# Designing a minibinder for a cyanobacterial thioredoxin family protein

The starting design is a helical minibinder of 65 residues that lays its first two helices against a thioredoxin family protein from Cyanophyceae. Every structure and binding outcome here is computed, with no measurements behind it.

Target sequence: MMAMADLSWPALTLITRQGCCLCEGLQERLEALDPAPPLQCVDVDGDAQLQARFGLEVPVLMTASGEVLARVPPRLSGDRLADWLQRSLNSSNSA

Starting binder: SEEEERAIARREVRRMKKFIREFLSQDLSPEVRRERKRFLRKQIEFFRESFGNDEAARELLALLD

The two are predicted to dock like this:
């Protein structure tokens, strides 16, 4: 079963901010997945355009191609979070 | 699954209290303090709406103010 042997996530970008408790919580839940997606954290305040677009909306999760995913439901962890994330990536069609 | 969601909520409340206490202990300019307080309020409101937990949200807001 090809899918079972290669269950890996695409690289994701997490837009965060210092002092963002919701950002920290999401990062923890993503890093707790097994397997965990490769996650690149970007400080929203380090870029004026990011700050203008996302400064009040962090945490923001994006694909490597720059496609913004729907806001992650804060109630999800473990397998439910993994299932949600897979659906979100499939729906975004981010090949 | 309700037990998992309650555990997540408790962890989030604990984290928010930590961030609020750290915020209150910082020596910030009035402008920075105002903006960070506003941001913390938005996070508490998002938590309240997401988990339907008015009691915890009221407690967090009282701690912030």
């Amino acid at each position: 079963m090809m899918a079972m042997a290669d269950l890996s996530w695409p690289a994701l970008t997490l837009i965060t901010r210092q002092g963002c408790c919701l950002c920290e919580g999401l990062q923890e839940r993503l890093e707790a997945l097994d397997p965990a997606p490769p996650l690149q954290c970007v400080d929203v305040d380090g870029d004026a355009q990011l700050q203008a677009r996302f400064g009040l909306e962090v945490p923001v999760l994006m694909t490597a191609s720059g496609e913004v995913l729907a806001r992650v439901p804060p109630r999800l962890s473990g397998d439910r979070l993994a299932d949600w994330l897979q659906r979100s990536l499939n729906s975004s069609n981010s090949a | 699954s309700e037990e998992e969601e309650r555990a997540i909520a408790r962890r989030e409340v604990r984290r928010m209290k930590k961030f609020i206490r750290e915020f209150l202990s910082q020596d910030l300019s009035p402008e920075v303090r105002r903006e960070r307080k506003r941001f913390l309020r938005k996070q508490i409101e998002f938590f309240r709406e997401s988990f339907g937990n008015d009691e915890a949200a009221r407690e967090l807001l009282a701690l912030l103010d």

The binder's M16, F19, F39, Q43 and F46 gather around the target's C20, C21 and L22. At a second patch, the binder's E5, I8, S50 and F51 meet the target loop that carries P74 and R75. Salt bridges link binder E5 to target R75 and R80, and binder R15 to target E24 and E28.

Each candidate is built from the incumbent, the best design so far, and compared with it. Replacements are always in the binder.

1. The first candidate combines S1W, F51L and G52Y. S1 grazes target R80, F51 rests on target P74 and R75, and G52 has no lasting contact. If we introduce all three, what we see is looser predicted binding, so the starting design stays. W1 settles on R80 and binder R11 pairs with target E28, but L51 keeps only R75, and Y52 finds no partner. Losing the ring against P74 may be the cost, though the replacements are not separated.

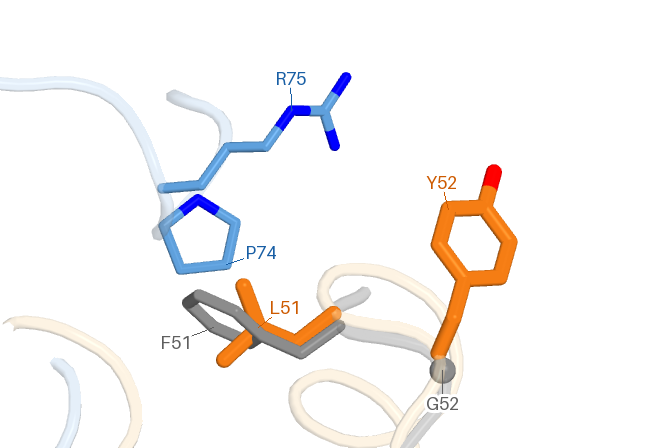
F51L and G52Y beside target P74 and R75, with old side chains in gray, new ones in orange and target residues in blue. These views use one predicted model apiece and draw its polar contacts as dashes; the text counts only contacts that most of the models share.

2. E12L replaces a glutamate that only brushes target C21, L22 and G25. It probably improves binding, by the prediction, and is carried forward. L12 packs against C21 and L22, a nonpolar surface that likely suits leucine better than a charge that prefers water. Elsewhere, binder R11 and E35 gain salt bridges to target E28 and R17, while binder F19 slips off both cysteines.

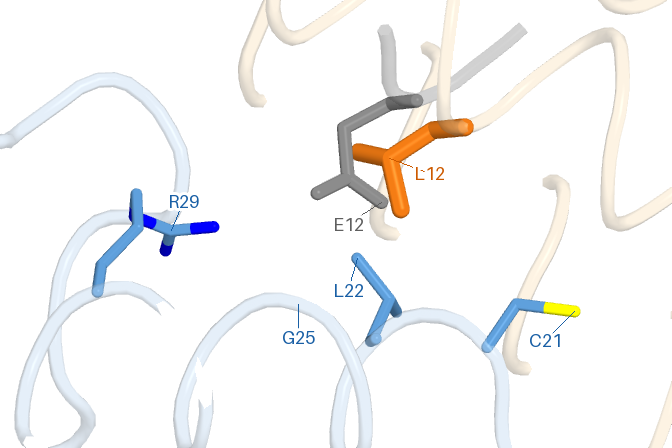
E12L with target C21, L22, G25 and R29.

3. F19D, F46I and F47I replace three phenylalanines. F19 now touches target G19, F46 covers target L22, R71 and P74, and F47 makes no consistent contact. This variant's modelled grip is tighter than before, and it becomes the incumbent. D19 stays on G19 and hydrogen-bonds to the backbone of target C21. I46 gives up P74, while I47 reaches L22. Aspartate suits the exposed backbone NH groups at the start of a helix, where C21 sits, but any of the three replacements could contribute.

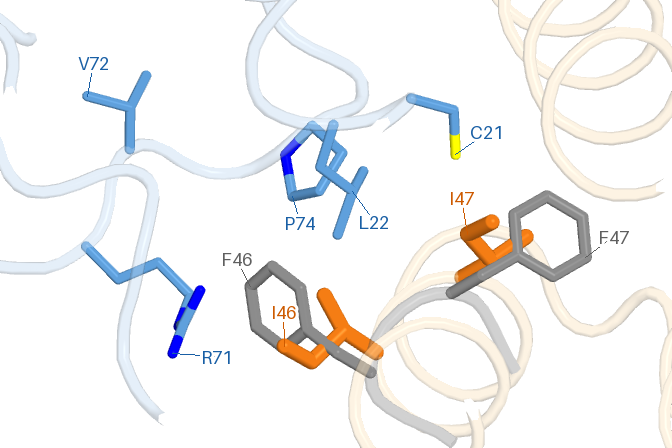
F46I and F47I near target L22, R71 and P74.

4. E5L removes the glutamate that packs against target R75 and pairs with both R75 and R80. Carrying it, the binder forms a predicted interaction far weaker than the incumbent's. L5 still lies against R75, but the salt bridges are gone, which suggests that charge is what matters here.

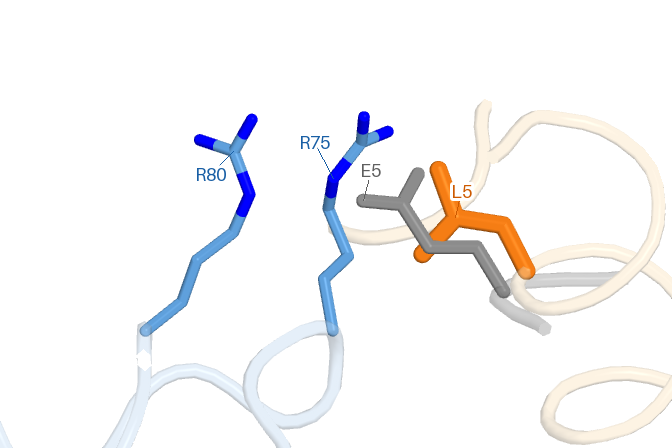
E5L beside target R75 and R80.

5. S50A takes the hydroxyl from a serine that sits on target P74 and hydrogen-bonds through its own backbone to target R75. If we make this replacement, we get looser computed binding. A50 keeps P74 but loses the hydrogen bond. Since alanine has the same backbone atoms, the effect is probably indirect, perhaps a small shift at the end of helix 2.

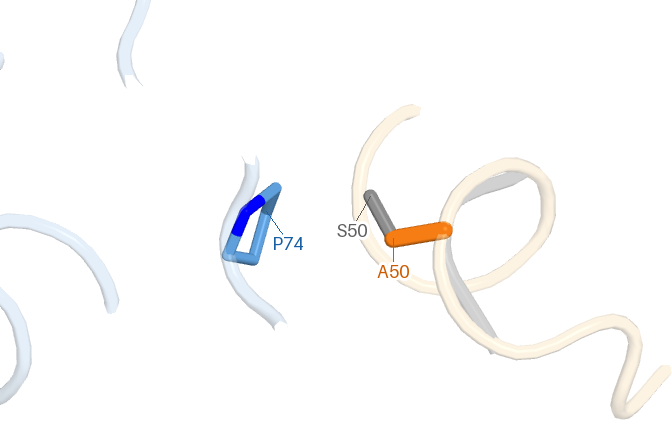
S50A next to target P74.

6. E5P and R36T change the partner of target R75 and R80, along with an arginine that lies against target R17 despite their like charges. The pair is predicted to impair binding. P5 only skims the arginines, T36 leaves the interface, and binder D19 loses its hold on target G19 and C21. Binder E2 picks up a salt bridge to R80, apparently too little to compensate.

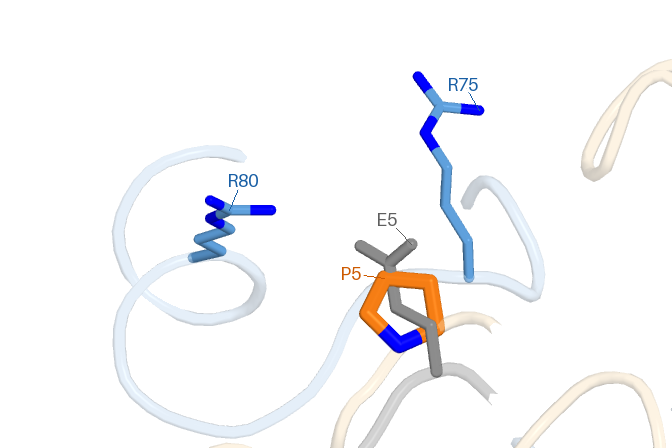
E5P with target R75 and R80.

7. L12M and I47K alter two residues that pack against target L22, with L12 also touching C21. The variant's predicted grip is far looser than before. It cannot be placed reliably on the target, so its contacts are unknown. A lysine charge beside a nonpolar patch is a plausible cause, although methionine may share the blame.

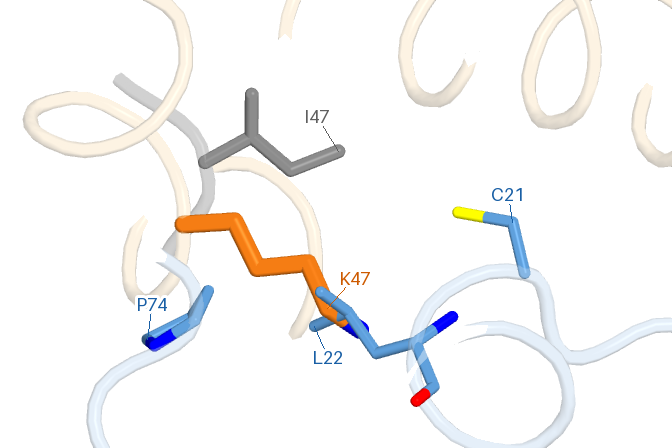
I47K, overlaid on the earlier design's pose, with target C21, L22 and P74.

8. D19Y and S50D replace the aspartate bonded to the backbone of target C21 and the serine at target P74 and R75. With both, the binder's modelled interaction is weaker than the incumbent's. Y19 keeps target G19 but drops the hydrogen bond. D50 spreads across target P73, P74 and R75, forming a salt bridge with R75 and bonding to its backbone. The lost bond at position 19 may matter, but this pair cannot show which replacement is responsible.

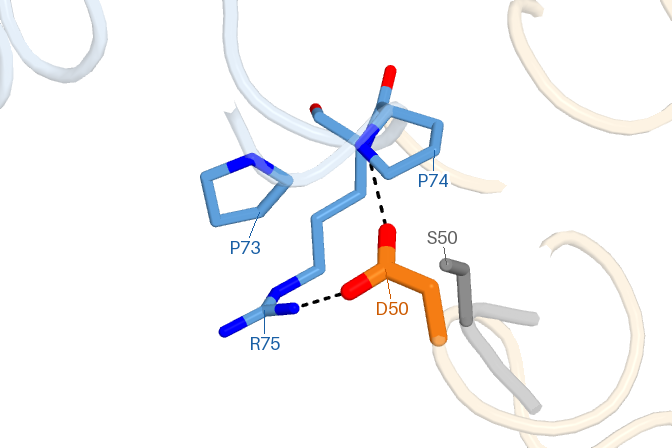
S50D against target P73, P74 and R75.

9. E35N shortens and neutralizes a side chain that hydrogen-bonds to target Q51. If we introduce it, predicted binding holds about steady, and the incumbent keeps E35. N35 has no regular partner, and binder R36 stops packing against target R17. These contacts seem to add little, perhaps because water readily substitutes for them.

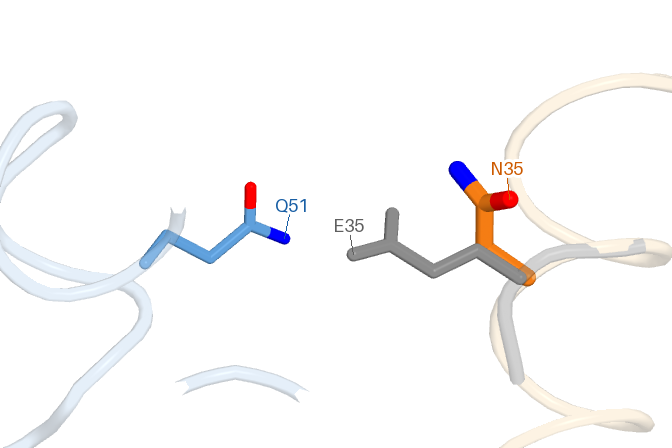
E35N near target Q51.

10. S50D now comes alone, replacing the serine that touches target P74 and R75. It is expected to impair binding severely. D50 again packs along P73 to R75, with the salt bridge and the bond to R75's backbone. Farther off, binder R15 loses its salt bridge to target E24, and binder R36 comes off target R17. Accommodating aspartate may pull the binder out of position, but the local contacts do not explain so large a loss.

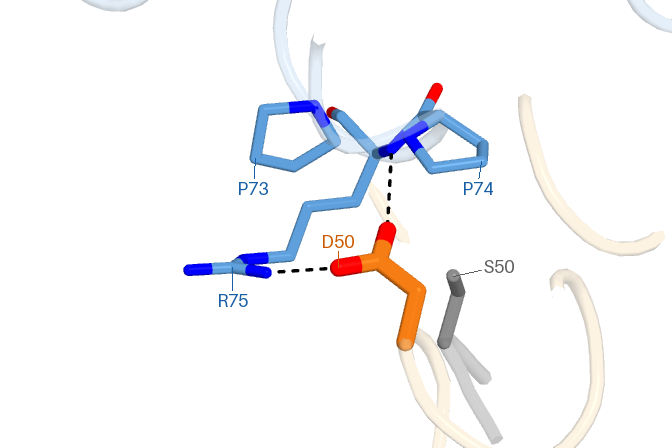
S50D at the target loop residues P73, P74 and R75.

11. R11M, R36T and F51Y arrive together. R11 lightly touches target E28, R36 lies against target R17, and F51 covers target P74 and R75. The variant's computed grip is much looser than before. No dependable bound arrangement emerges, so contacts offer no explanation. Tyrosine's hydroxyl might fit poorly against the loop, but that is a guess.

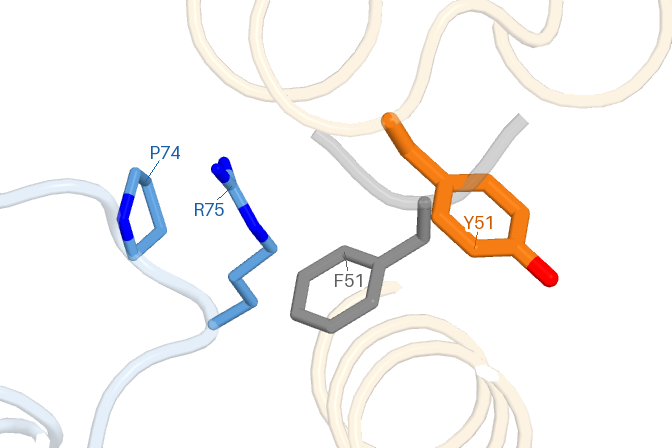
F51Y beside target P74 and R75.

12. M16A and R38E accompany S50D. M16 packs against target C21, R38 just reaches target L56, and S50 sits at target P74 and R75. Carrying all three, the binder forms a predicted interaction that roughly matches the incumbent's, so none is adopted here. A16 only grazes C21, E38 packs against L56, and D50 hydrogen-bonds with R75 without a salt bridge. Given the cost of S50D alone, the other two may be offsetting it.

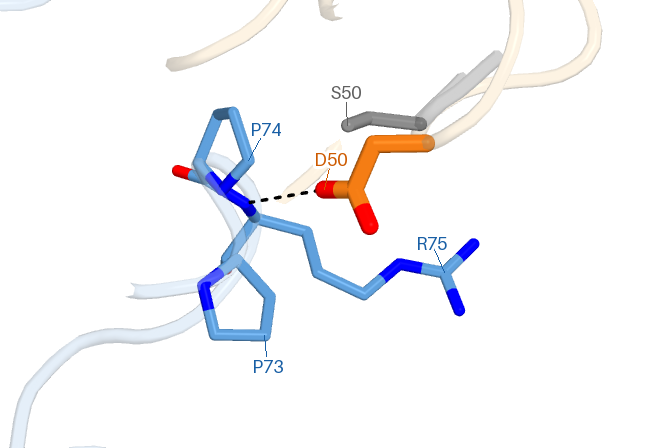
S50D with target P73, P74 and R75.

13. E5Y, I8D and F51V all surround target R75. E5 pairs with it and with R80, I8 brushes it along with target R29, P74 and S77, and F51 packs against it and P74. If we introduce the three, we see looser modelled binding. Y5 keeps the packing and adds a backbone hydrogen bond to R75, D8 forms a salt bridge with R75, and V51 misses P74. The relocated charge apparently cannot make up for what is lost, including binder L12's contact with target C21.

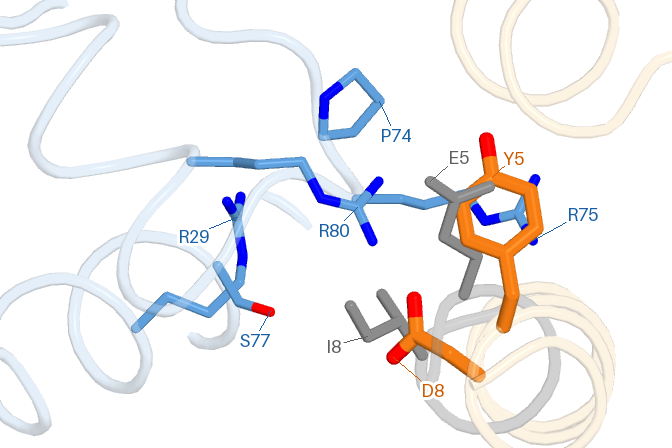
E5Y and I8D among target R29, P74, R75, S77 and R80.

14. M16A and R38E return with S50 left in place, changing the methionine on target C21 and the arginine at the edge of target L56. The prediction is that they probably improve binding, and both join the incumbent. A16 packs against C21 and E38 against L56. Binder R15 gains packing with target E24, and binder Q43 bonds to the backbone of target L22. Alanine may let the helix settle closer, while glutamate may suit a target surface rich in arginines. Their separate shares are unknown.

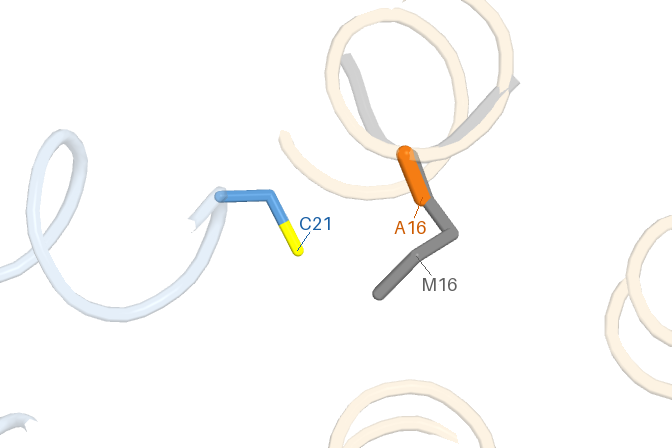
M16A next to target C21.

15. L12E, D19R and E38R undo two adopted replacements and reverse the charge at position 19. L12 covers target C21 and L22, D19 touches target G19 and bonds to C21's backbone, and E38 rests on target L56. This variant's predicted grip is looser than before. E12 and R19 gain salt bridges to target R29 and E24, yet E12 leaves C21, the backbone bond disappears, and R38 scarcely reaches L56. The new charge pairs seem worth less than the contacts they displace.

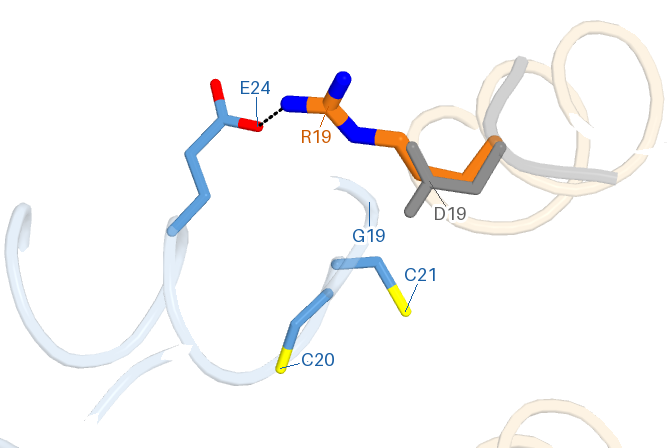
D19R with target G19, C20, C21 and E24.

16. A9L and L61Y enlarge residues in helices 1 and 3 that have no sustained contact with the target. With them, the binder's computed interaction is about as strong as the incumbent's, and neither is kept. Both new side chains also stay clear of the target, which likely explains the result, although binder I8 gains packing against target R75.

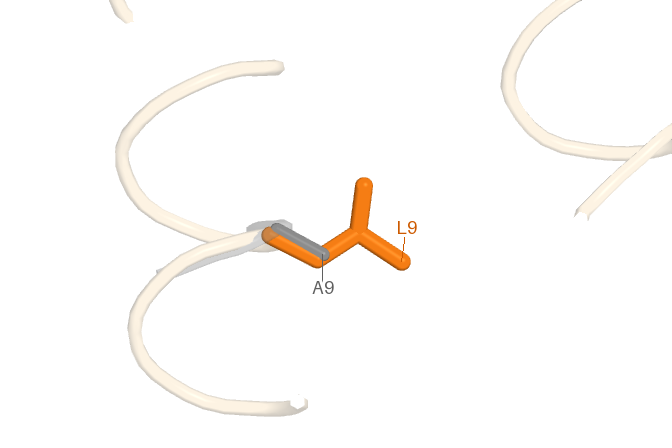
A9L, with no target residue close enough to draw.

17. L40Y replaces a leucine in faint contact with target G19. If we introduce it, expected binding stays about level, so L40 remains. Y40 hydrogen-bonds to G19's backbone, and binder R36 and K42 pack against target R17 and L56. However, binder A16 leaves target C21, and binder Q43 loses its bond to target L22. The gains and losses may cancel.

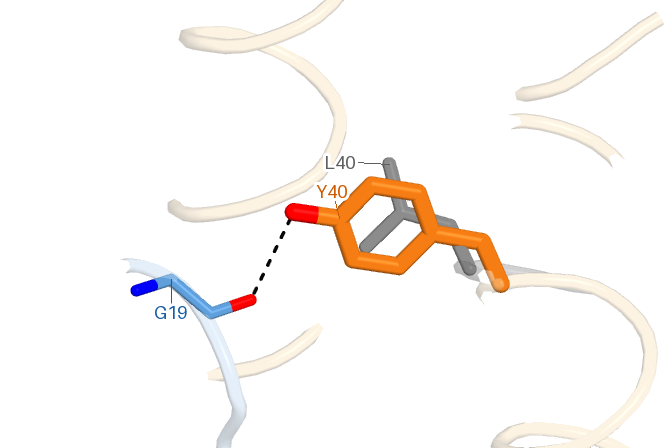
L40Y beside target G19.

The best design overall is candidate 14, which carries E12L, M16A, D19 from F19D, R38E, F46I and F47I. It is predicted to bind far better than the starting design, and its interface is modelled with confidence.

Final binder: SEEEERAIARRLVRRAKKDIREFLSQDLSPEVRRERKEFLRKQIEIIRESFGNDEAARELLALLD

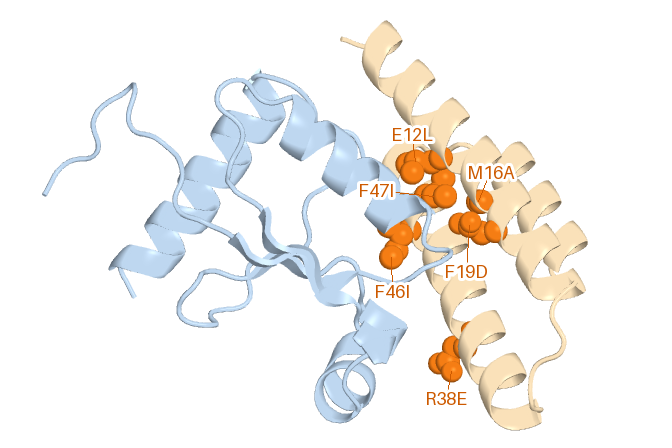
The final complex, with the target in pale blue, the binder in pale orange and side chains that differ from the start as orange spheres.

What does this target want from a binder? Around target C21 and L22, the predictions favor compact nonpolar side chains. Leucine at binder position 12 has the clearest support, while A16, I46 and I47 were adopted in groups, and I47 has no settled target contact in the final model. Binder F39 extends the packing across target R17, C20, L56 and V58. The favored polar residues here, binder D19 and Q43, hydrogen-bond to the target's backbone.

At the loop patch, the predictions favor glutamate at binder position 5 to pair with target R75 and R80, and serine over alanine or aspartate at 50. Phenylalanine at 51 looks worth keeping against target P74 and R75, though it is never changed alone. Around the edges, binder R11 and R15 complement the target's acidic E24 and E28, and binder E38 lies against target L56. Positions 9, 35, 40 and 61 tolerate the replacements tried.

The predictions argue against removing the charge at position 5 and, less directly, against putting charges at 12 or 47 or giving up D19's hydrogen bond. They also discourage adding salt bridges for their own sake, since several candidates gain one and are still predicted to bind less well.